# Designing a nanobody against Imm1

The target is the immunity protein Imm1 from Streptomyces, or possibly one domain of it.

Target sequence: MIESWVLSDATAPMSPGAVVATLRTRIGGGQCETWLTSSSGRSLAIVSNTERAMVMLLDGAGDPGEHAVDPGAEGRSGGFVLANGQSDEYPDEDTVPLAEAFRIVAHIFAAGSPPADAAWAVDRAS

Starting nanobody, numbered sequentially along the chain: QVQLVESGGGLVQAGGSLRLSCAASGYTDSIKNVGWYRQAPGKERELVAGIYWESDTTYYADSVKGRFTISRDNAKNTVYLQMNSLKPEDTAVYYCAALVLRGGLGPYWGQGTQVTVSS

Modelled complex:
Amino acid sequence: MIESWVLSDATAPMSPGAVVATLRTRIGGGQCETWLTSSSGRSLAIVSNTERAMVMLLDGAGDPGEHAVDPGAEGRSGGFVLANGQSDEYPDEDTVPLAEAFRIVAHIFAAGSPPADAAWAVDRAS
Amino acid sequence: QVQLVESGGGLVQAGGSLRLSCAASGYTDSIKNVGWYRQAPGKERELVAGIYWESDTTYYADSVKGRFTISRDNAKNTVYLQMNSLKPEDTAVYYCAALVLRGGLGPYWGQGTQVTVSS
Repeated sequence: MIESWVLSDATAPMSPGAVVATLRTRIGGGQCETWLTSSSGRSLAIVSNTERAMVMLLDGAGDPGEHAVDPGAEGRSGGFVLANGQSDEYPDEDTVPLAEAFRIVAHIFAAGSPPADAAWAVDRAS
Repeated sequence: QVQLVESGGGLVQAGGSLRLSCAASGYTDSIKNVGWYRQAPGKERELVAGIYWESDTTYYADSVKGRFTISRDNAKNTVYLQMNSLKPEDTAVYYCAALVLRGGLGPYWGQGTQVTVSS
């Protein structure tokens, strides 16, 4: 069975081809925190500013999860406006450029896992 | 930063009940996902129960379904684990963990509270 994904408050599945366009529209409109839930109970969170995103994949309630990383990035970036209006700052190593975030999310939608060449951290194993 | 403090552990006879508490302080308005984990001697840490903060969607491991209940009290920034019908196999150190989107990815872990169930 193919795993399907919806925005947390929607009922219709979103295709892999539609997810990137949806994320671009949301980010451009100032909705920088996006949550998606899957038919298997997983959650995918994307928190962005205009240049980078934090991409998190959770197996379910209580799971510390996994996230995309950018090894060797040494800075911090701000402007990550959460749904509650708070503006956060994250280490660049725990975010990726937006193009990479979109590539990762599309691959998860299509294949169920991040691309093999994406740098990835499994937080539940710590 | 978020600080988590577990309490409520102790020694109890099989069939008994305990209620664990996980009190959060710090960036509590950014908490998204909370789990209770346990680790028995010589075993890997396992997720026992979890709750998504906003939807109240829960998860329970098969070994505790029907016996344990996770809940939260937003006014106290506290997550509870009600443990009923306890078995010696439930003996472990219990930890809470929170995923918070502020100040880093987490997870943030508490120090743990010992639960010992005697036969």

All structures and effects described here come from computation, and none was measured in the laboratory.

## 1. G35S

In the starting design, our first reference, G35 of CDR1 only grazes target G62. What does G35S do? The variant ranks far worse, and no reliable binding pose emerges. There may be no room for even a small side chain here.

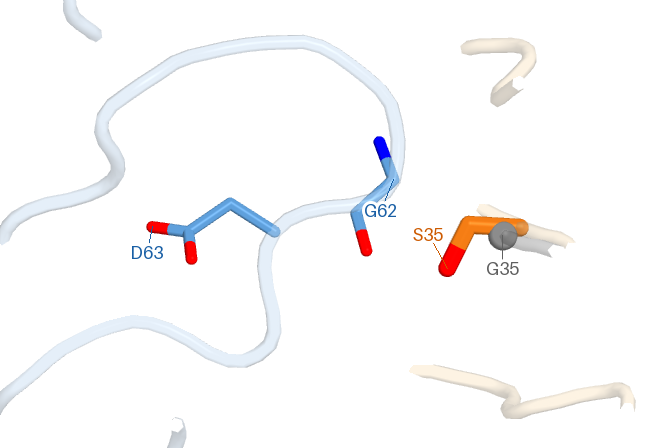
G35S laid onto the earlier pose near target G62 and D63, with the old side chain in gray, the new one in orange and target residues in blue. Here and below, any dashes link polar atoms that lie close in one sampled model; the text counts only contacts that most of the models share.

## 2. Y52G

Y52 in CDR2 hydrogen-bonds to target S43 and rests against G60 and A61. How does Y52G fare? Predicted affinity decreases sharply. The complex cannot be placed with confidence, probably because glycine leaves this patch uncovered and loosens the loop.

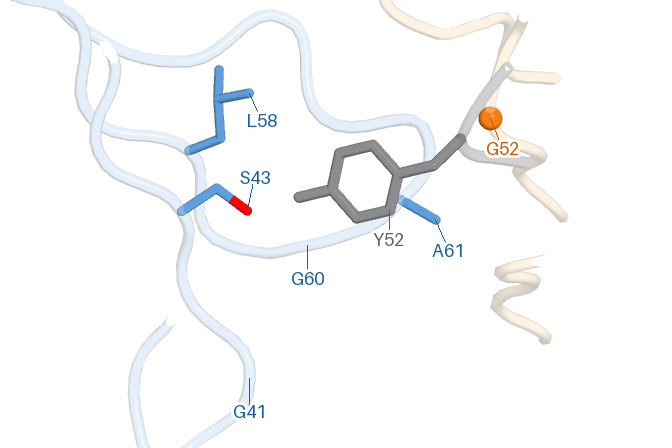
Y52G laid onto the earlier pose near target S43, G60 and A61.

## 3. N33D

N33 in CDR1 lies against target A61 and G62 and hydrogen-bonds to the backbone of G62 and D63. What follows from N33D, which keeps the shape and adds a charge? It ranks far worse, with no dependable pose. Aspartate cannot donate a hydrogen bond through its side chain, and its charge may be unwelcome near target D63.

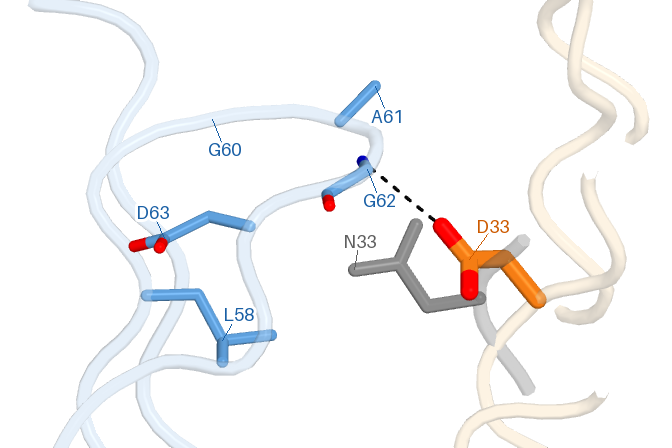
N33D beside target A61, G62 and D63.

## 4. G50Q

G50 in CDR2 makes only faint contact with target A61 and G62. What happens with G50Q? Predicted affinity decreases steeply, and the pose becomes uncertain. Glutamine plausibly takes up space that the target loop needs.

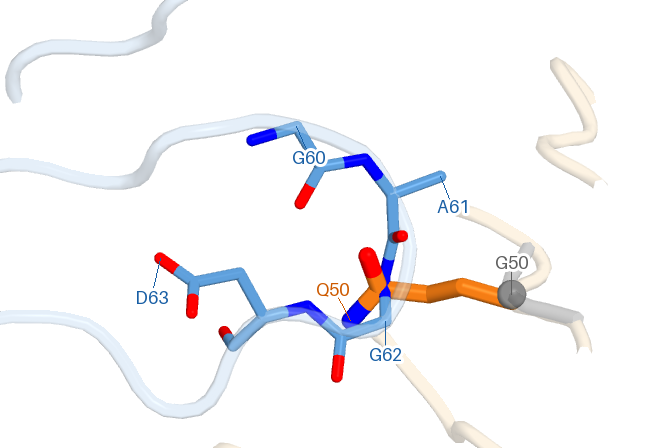
G50Q laid onto the earlier pose near target A61 and G62.

## 5. N33T

Binder N33 still holds the target's A61–D63 loop through close contact and hydrogen bonds. Where does N33T lead? This variant ranks far better and becomes the reference.

T33 sits against target G62 and hydrogen-bonds to its backbone. A compact, neutral hydrogen-bond donor seems to suit this loop. Yet binder L101 loses its backbone bond to target Y90, and binder R102 its salt bridge and packing with target D88, so the contacts alone do not explain the gain.

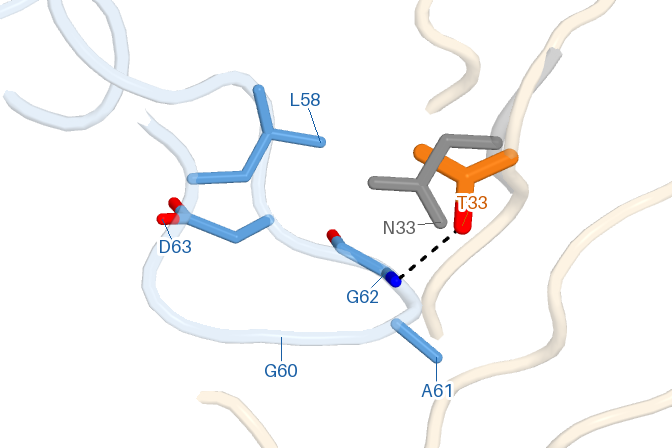
N33T beside target A61, G62 and D63.

## 6. L105T

L105 in CDR3 covers M54, M56 and H67 on the target's strands. What is the effect of L105T? Predicted affinity decreases. T105 keeps no stable contact, although binder L101 now meets target W35 and regains its bond to Y90. Threonine is probably too short and polar for this methionine-rich surface.

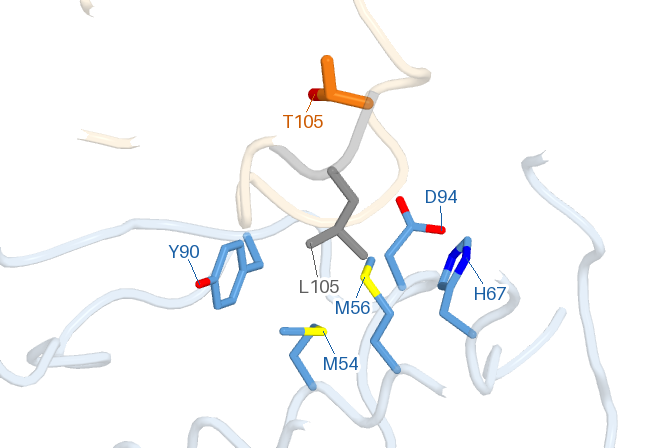
L105T near target M54, M56 and H67.

## 7. L101V

L101 in CDR3 hydrogen-bonds through its backbone to target Q86. Does L101V change anything? It ranks far worse and yields no trustworthy pose. Valine has the same backbone groups, so that bond offers no direct explanation. Its shorter, branched side chain may fit the nearby hydrophobic surface poorly.

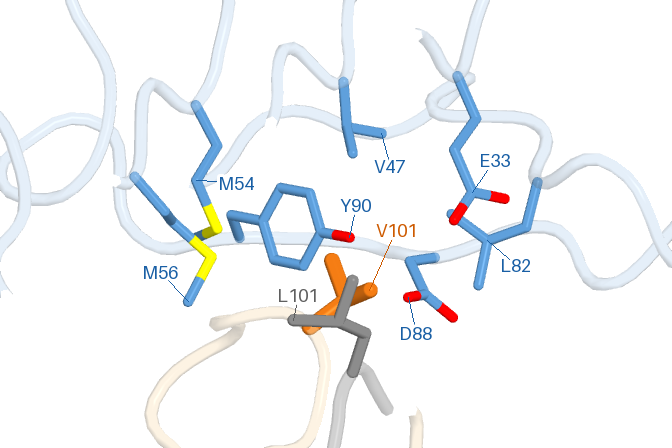
L101V among target V47, M54, M56, L82 and Y90.

## 8. G50V

Binder G50 just brushes target A61 and G62. How does the smaller, nonpolar replacement G50V compare? Again predicted affinity decreases greatly, and no pose is convincing. With both glutamine and valine disfavored, bulk is a likelier problem than polarity.

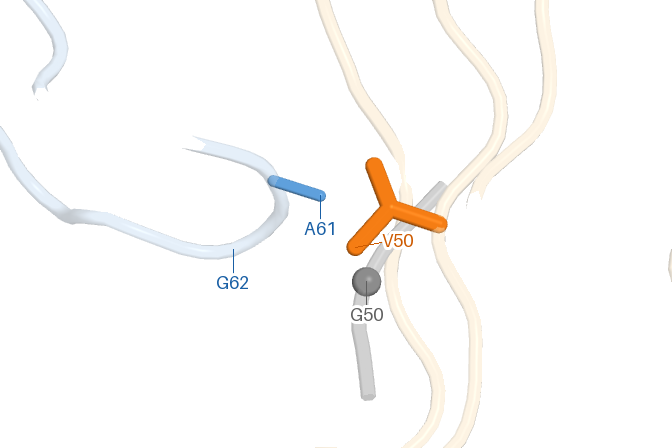
G50V beside target A61 and G62.

## 9. L99Y

L99 in CDR3 leans on target L58. What comes of L99Y? The variant ranks far worse, without a credible pose. A large, rigid ring probably cannot settle where the two leucines meet.

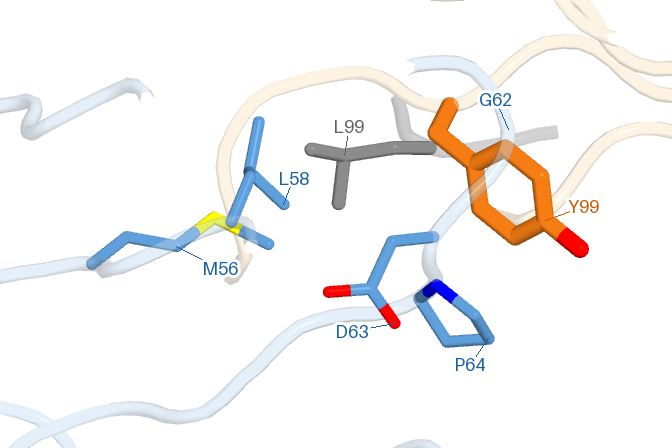
L99Y near target M56, L58 and P64.

## 10. G103N

G103 in CDR3 only skims target R76, D88 and E89. What does G103N bring? Predicted affinity increases, and the replacement joins N33T in the reference.

The N103 backbone hydrogen-bonds to target R76 and D88, while the residue lies against D88 and bonds to the backbone of E89. Binder Y59 also gains contact with target A61. A neutral amide likely suits this charged strand region, with its available hydrogen-bond partners.

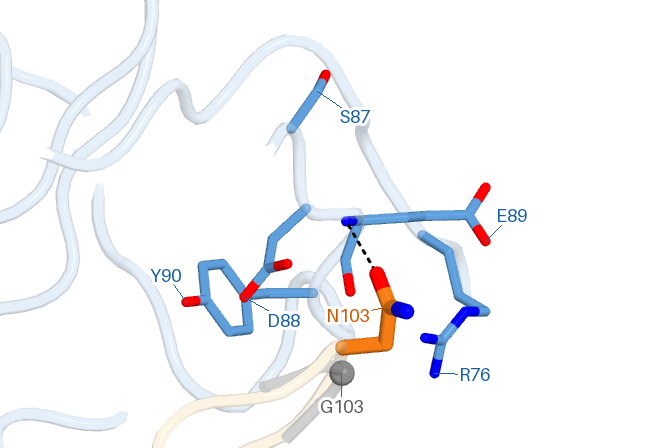
G103N beside target R76, D88 and E89.

## 11. L99H

Binder L99 still rests on target L58. How does L99H, with a smaller ring than tyrosine, perform? It ranks far worse.

H99 touches target M56 and L58 and hydrogen-bonds to the P64 backbone. However, binder L101 trades its bond to target Q86 for one to Y90, and binder N103 loses its bond to R76 and its packing against D88. The ring may displace the rest of CDR3, so added local contacts need not improve a design.

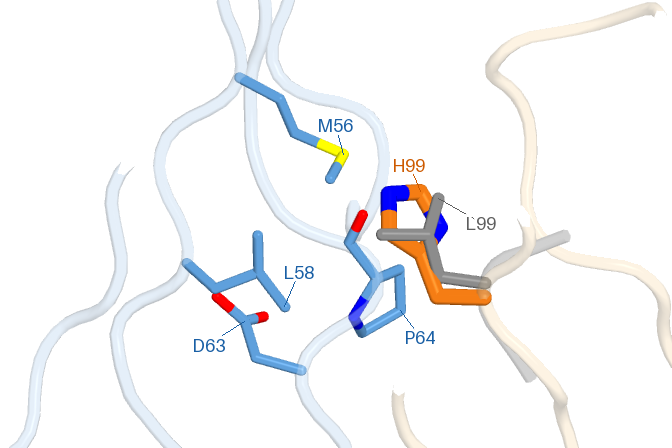
L99H beside target M56, L58 and P64.

## 12. Y52M

Binder Y52 contacts target G60 and A61 and hydrogen-bonds to S43. What should we expect from Y52M? Predicted affinity is essentially unchanged, and the reference stays.

M52 lies against target W35 and A61, and framework L47 gains contact with target D63. Set beside Y52G, this suggests that covering the patch matters more than bonding to S43.

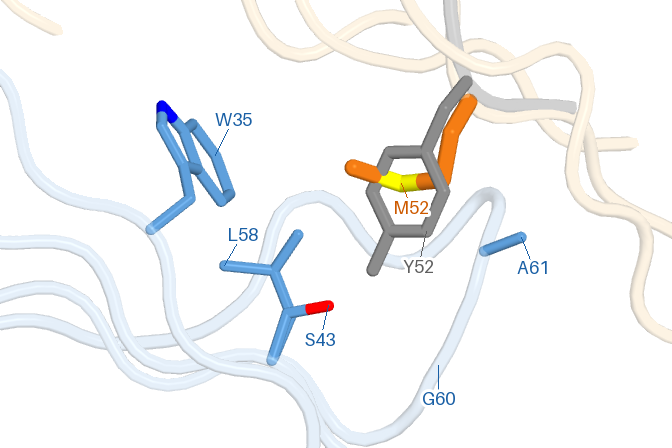
Y52M near target W35, S43 and A61.

## 13. T33I

Binder T33 touches target G62 and hydrogen-bonds to its backbone. What does T33I do? The variant ranks far worse, and its placement is unreliable. Isoleucine keeps the branching but is larger and lacks the hydroxyl. The variants at this position together point to a small, uncharged donor.

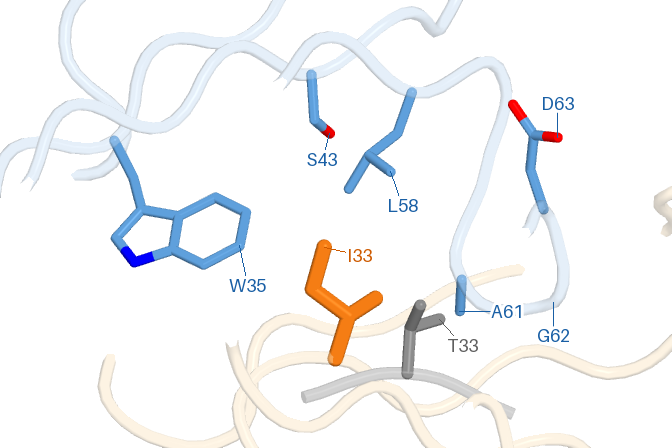
T33I near target A61, G62 and D63.

## 14. P107F

P107 in CDR3 contacts target P64 and D123. How does P107F turn out? Predicted affinity increases, so the reference now carries N33T/G103N/P107F.

F107 keeps only the P64 contact. Binder T33 shifts its packing from target G62 to A61, while binder Y52 reaches W35 and L101 reaches M54. Binder Y37 and Y59 lose their packing against target P64 and A61, respectively. Aromatic rings often stack well on proline, though the wider rearrangement could also account for the gain.

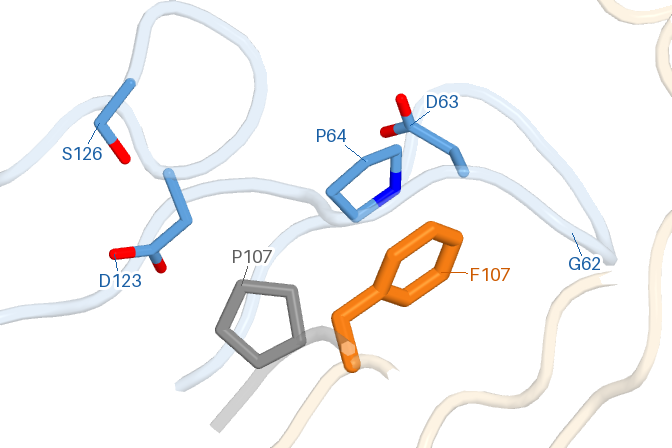
P107F near target P64 and D123.

## 15. S30A

S30 in CDR1 hydrogen-bonds to target Q86. What is the result of S30A? It ranks about the same and is not kept.

A30 hardly reaches Q86. Binder Y52 swaps contact with target W35 for G60, and binder T33 leaves A61. The serine's bond appears to add little, perhaps because water can substitute for it.

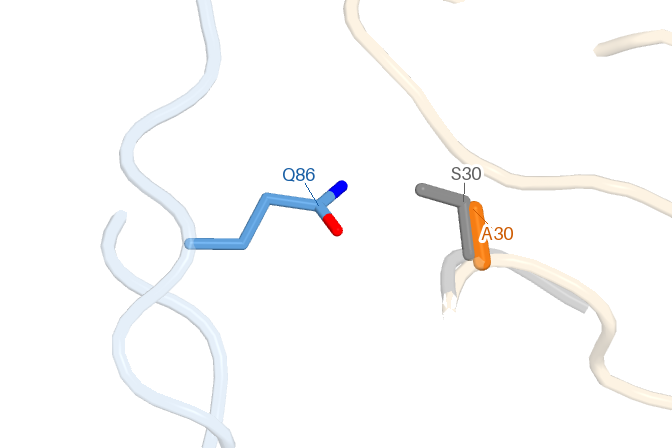
S30A beside target Q86.

## 16. D29S/S30A/Y52M

In CDR1, D29 hydrogen-bonds through its backbone to target N84, and S30 bonds to Q86. Binder Y52 contacts target W35, S43 and A61, bonding to S43 and the A61 backbone. What does D29S/S30A/Y52M do? The variant ranks better, and all three replacements are kept.

S29 preserves the bond to N84, A30 only grazes Q86, and M52 covers target W35, L58 and A61. Binder T33 moves its packing back to G62, and binder Y59 regains A61. Removing a negative charge may help against this acidic target. But D29S is never tested alone, and the other two are neutral singly, Y52M on an earlier reference, so none can be given the credit.

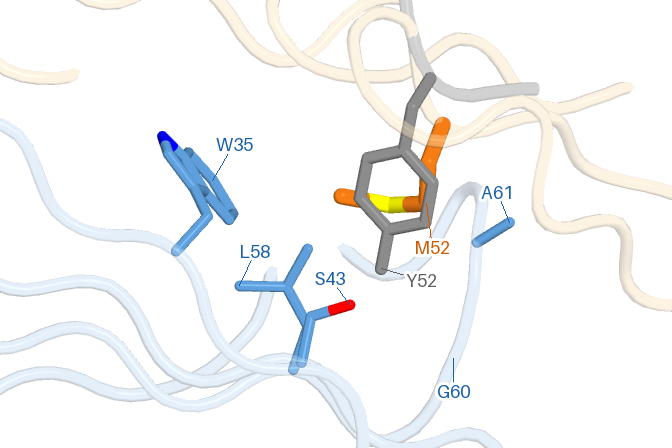
Y52M, one of this variant's replacements, near target W35, L58 and A61.

## The resulting design

The best design carries D29S/S30A/N33T/Y52M/G103N/P107F. It ranks far better than the start, and its interface is predicted with confidence.

Final sequence: QVQLVESGGGLVQAGGSLRLSCAASGYTSAIKTVGWYRQAPGKERELVAGIMWESDTTYYADSVKGRFTISRDNAKNTVYLQMNSLKPEDTAVYYCAALVLRNGLGFYWGQGTQVTVSS

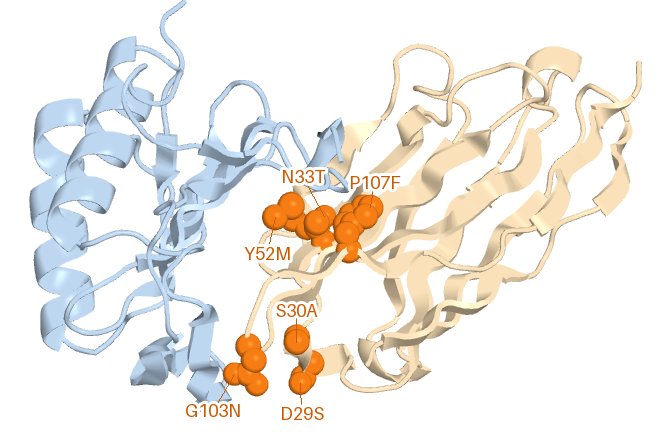
The final complex, with the target in pale blue, the binder in pale orange and side chains that differ from the start as orange spheres.

## What the predictions favor against Imm1

Around the target's A61–P64 loop, the predictions favor a close fit: threonine at binder position 33, glycine at 35 and 50, a substantial side chain such as methionine or tyrosine at 52, and phenylalanine at 107. Binder Y37, L47 and Y59 also hold this loop, and binder K32 forms a salt bridge with target E33, though none of these is varied.

On the hydrophobic strand surface around target M54, M56 and L58, they favor leucines at binder positions 99, 101 and 105. Near target R76, D88 and E89, they favor asparagine at 103, while the hydroxyl at 30 appears dispensable.

They disfavor added bulk at binder positions 35 and 50, aspartate or isoleucine at 33, glycine at 52, rings at 99, and shorter side chains at 101 and 105.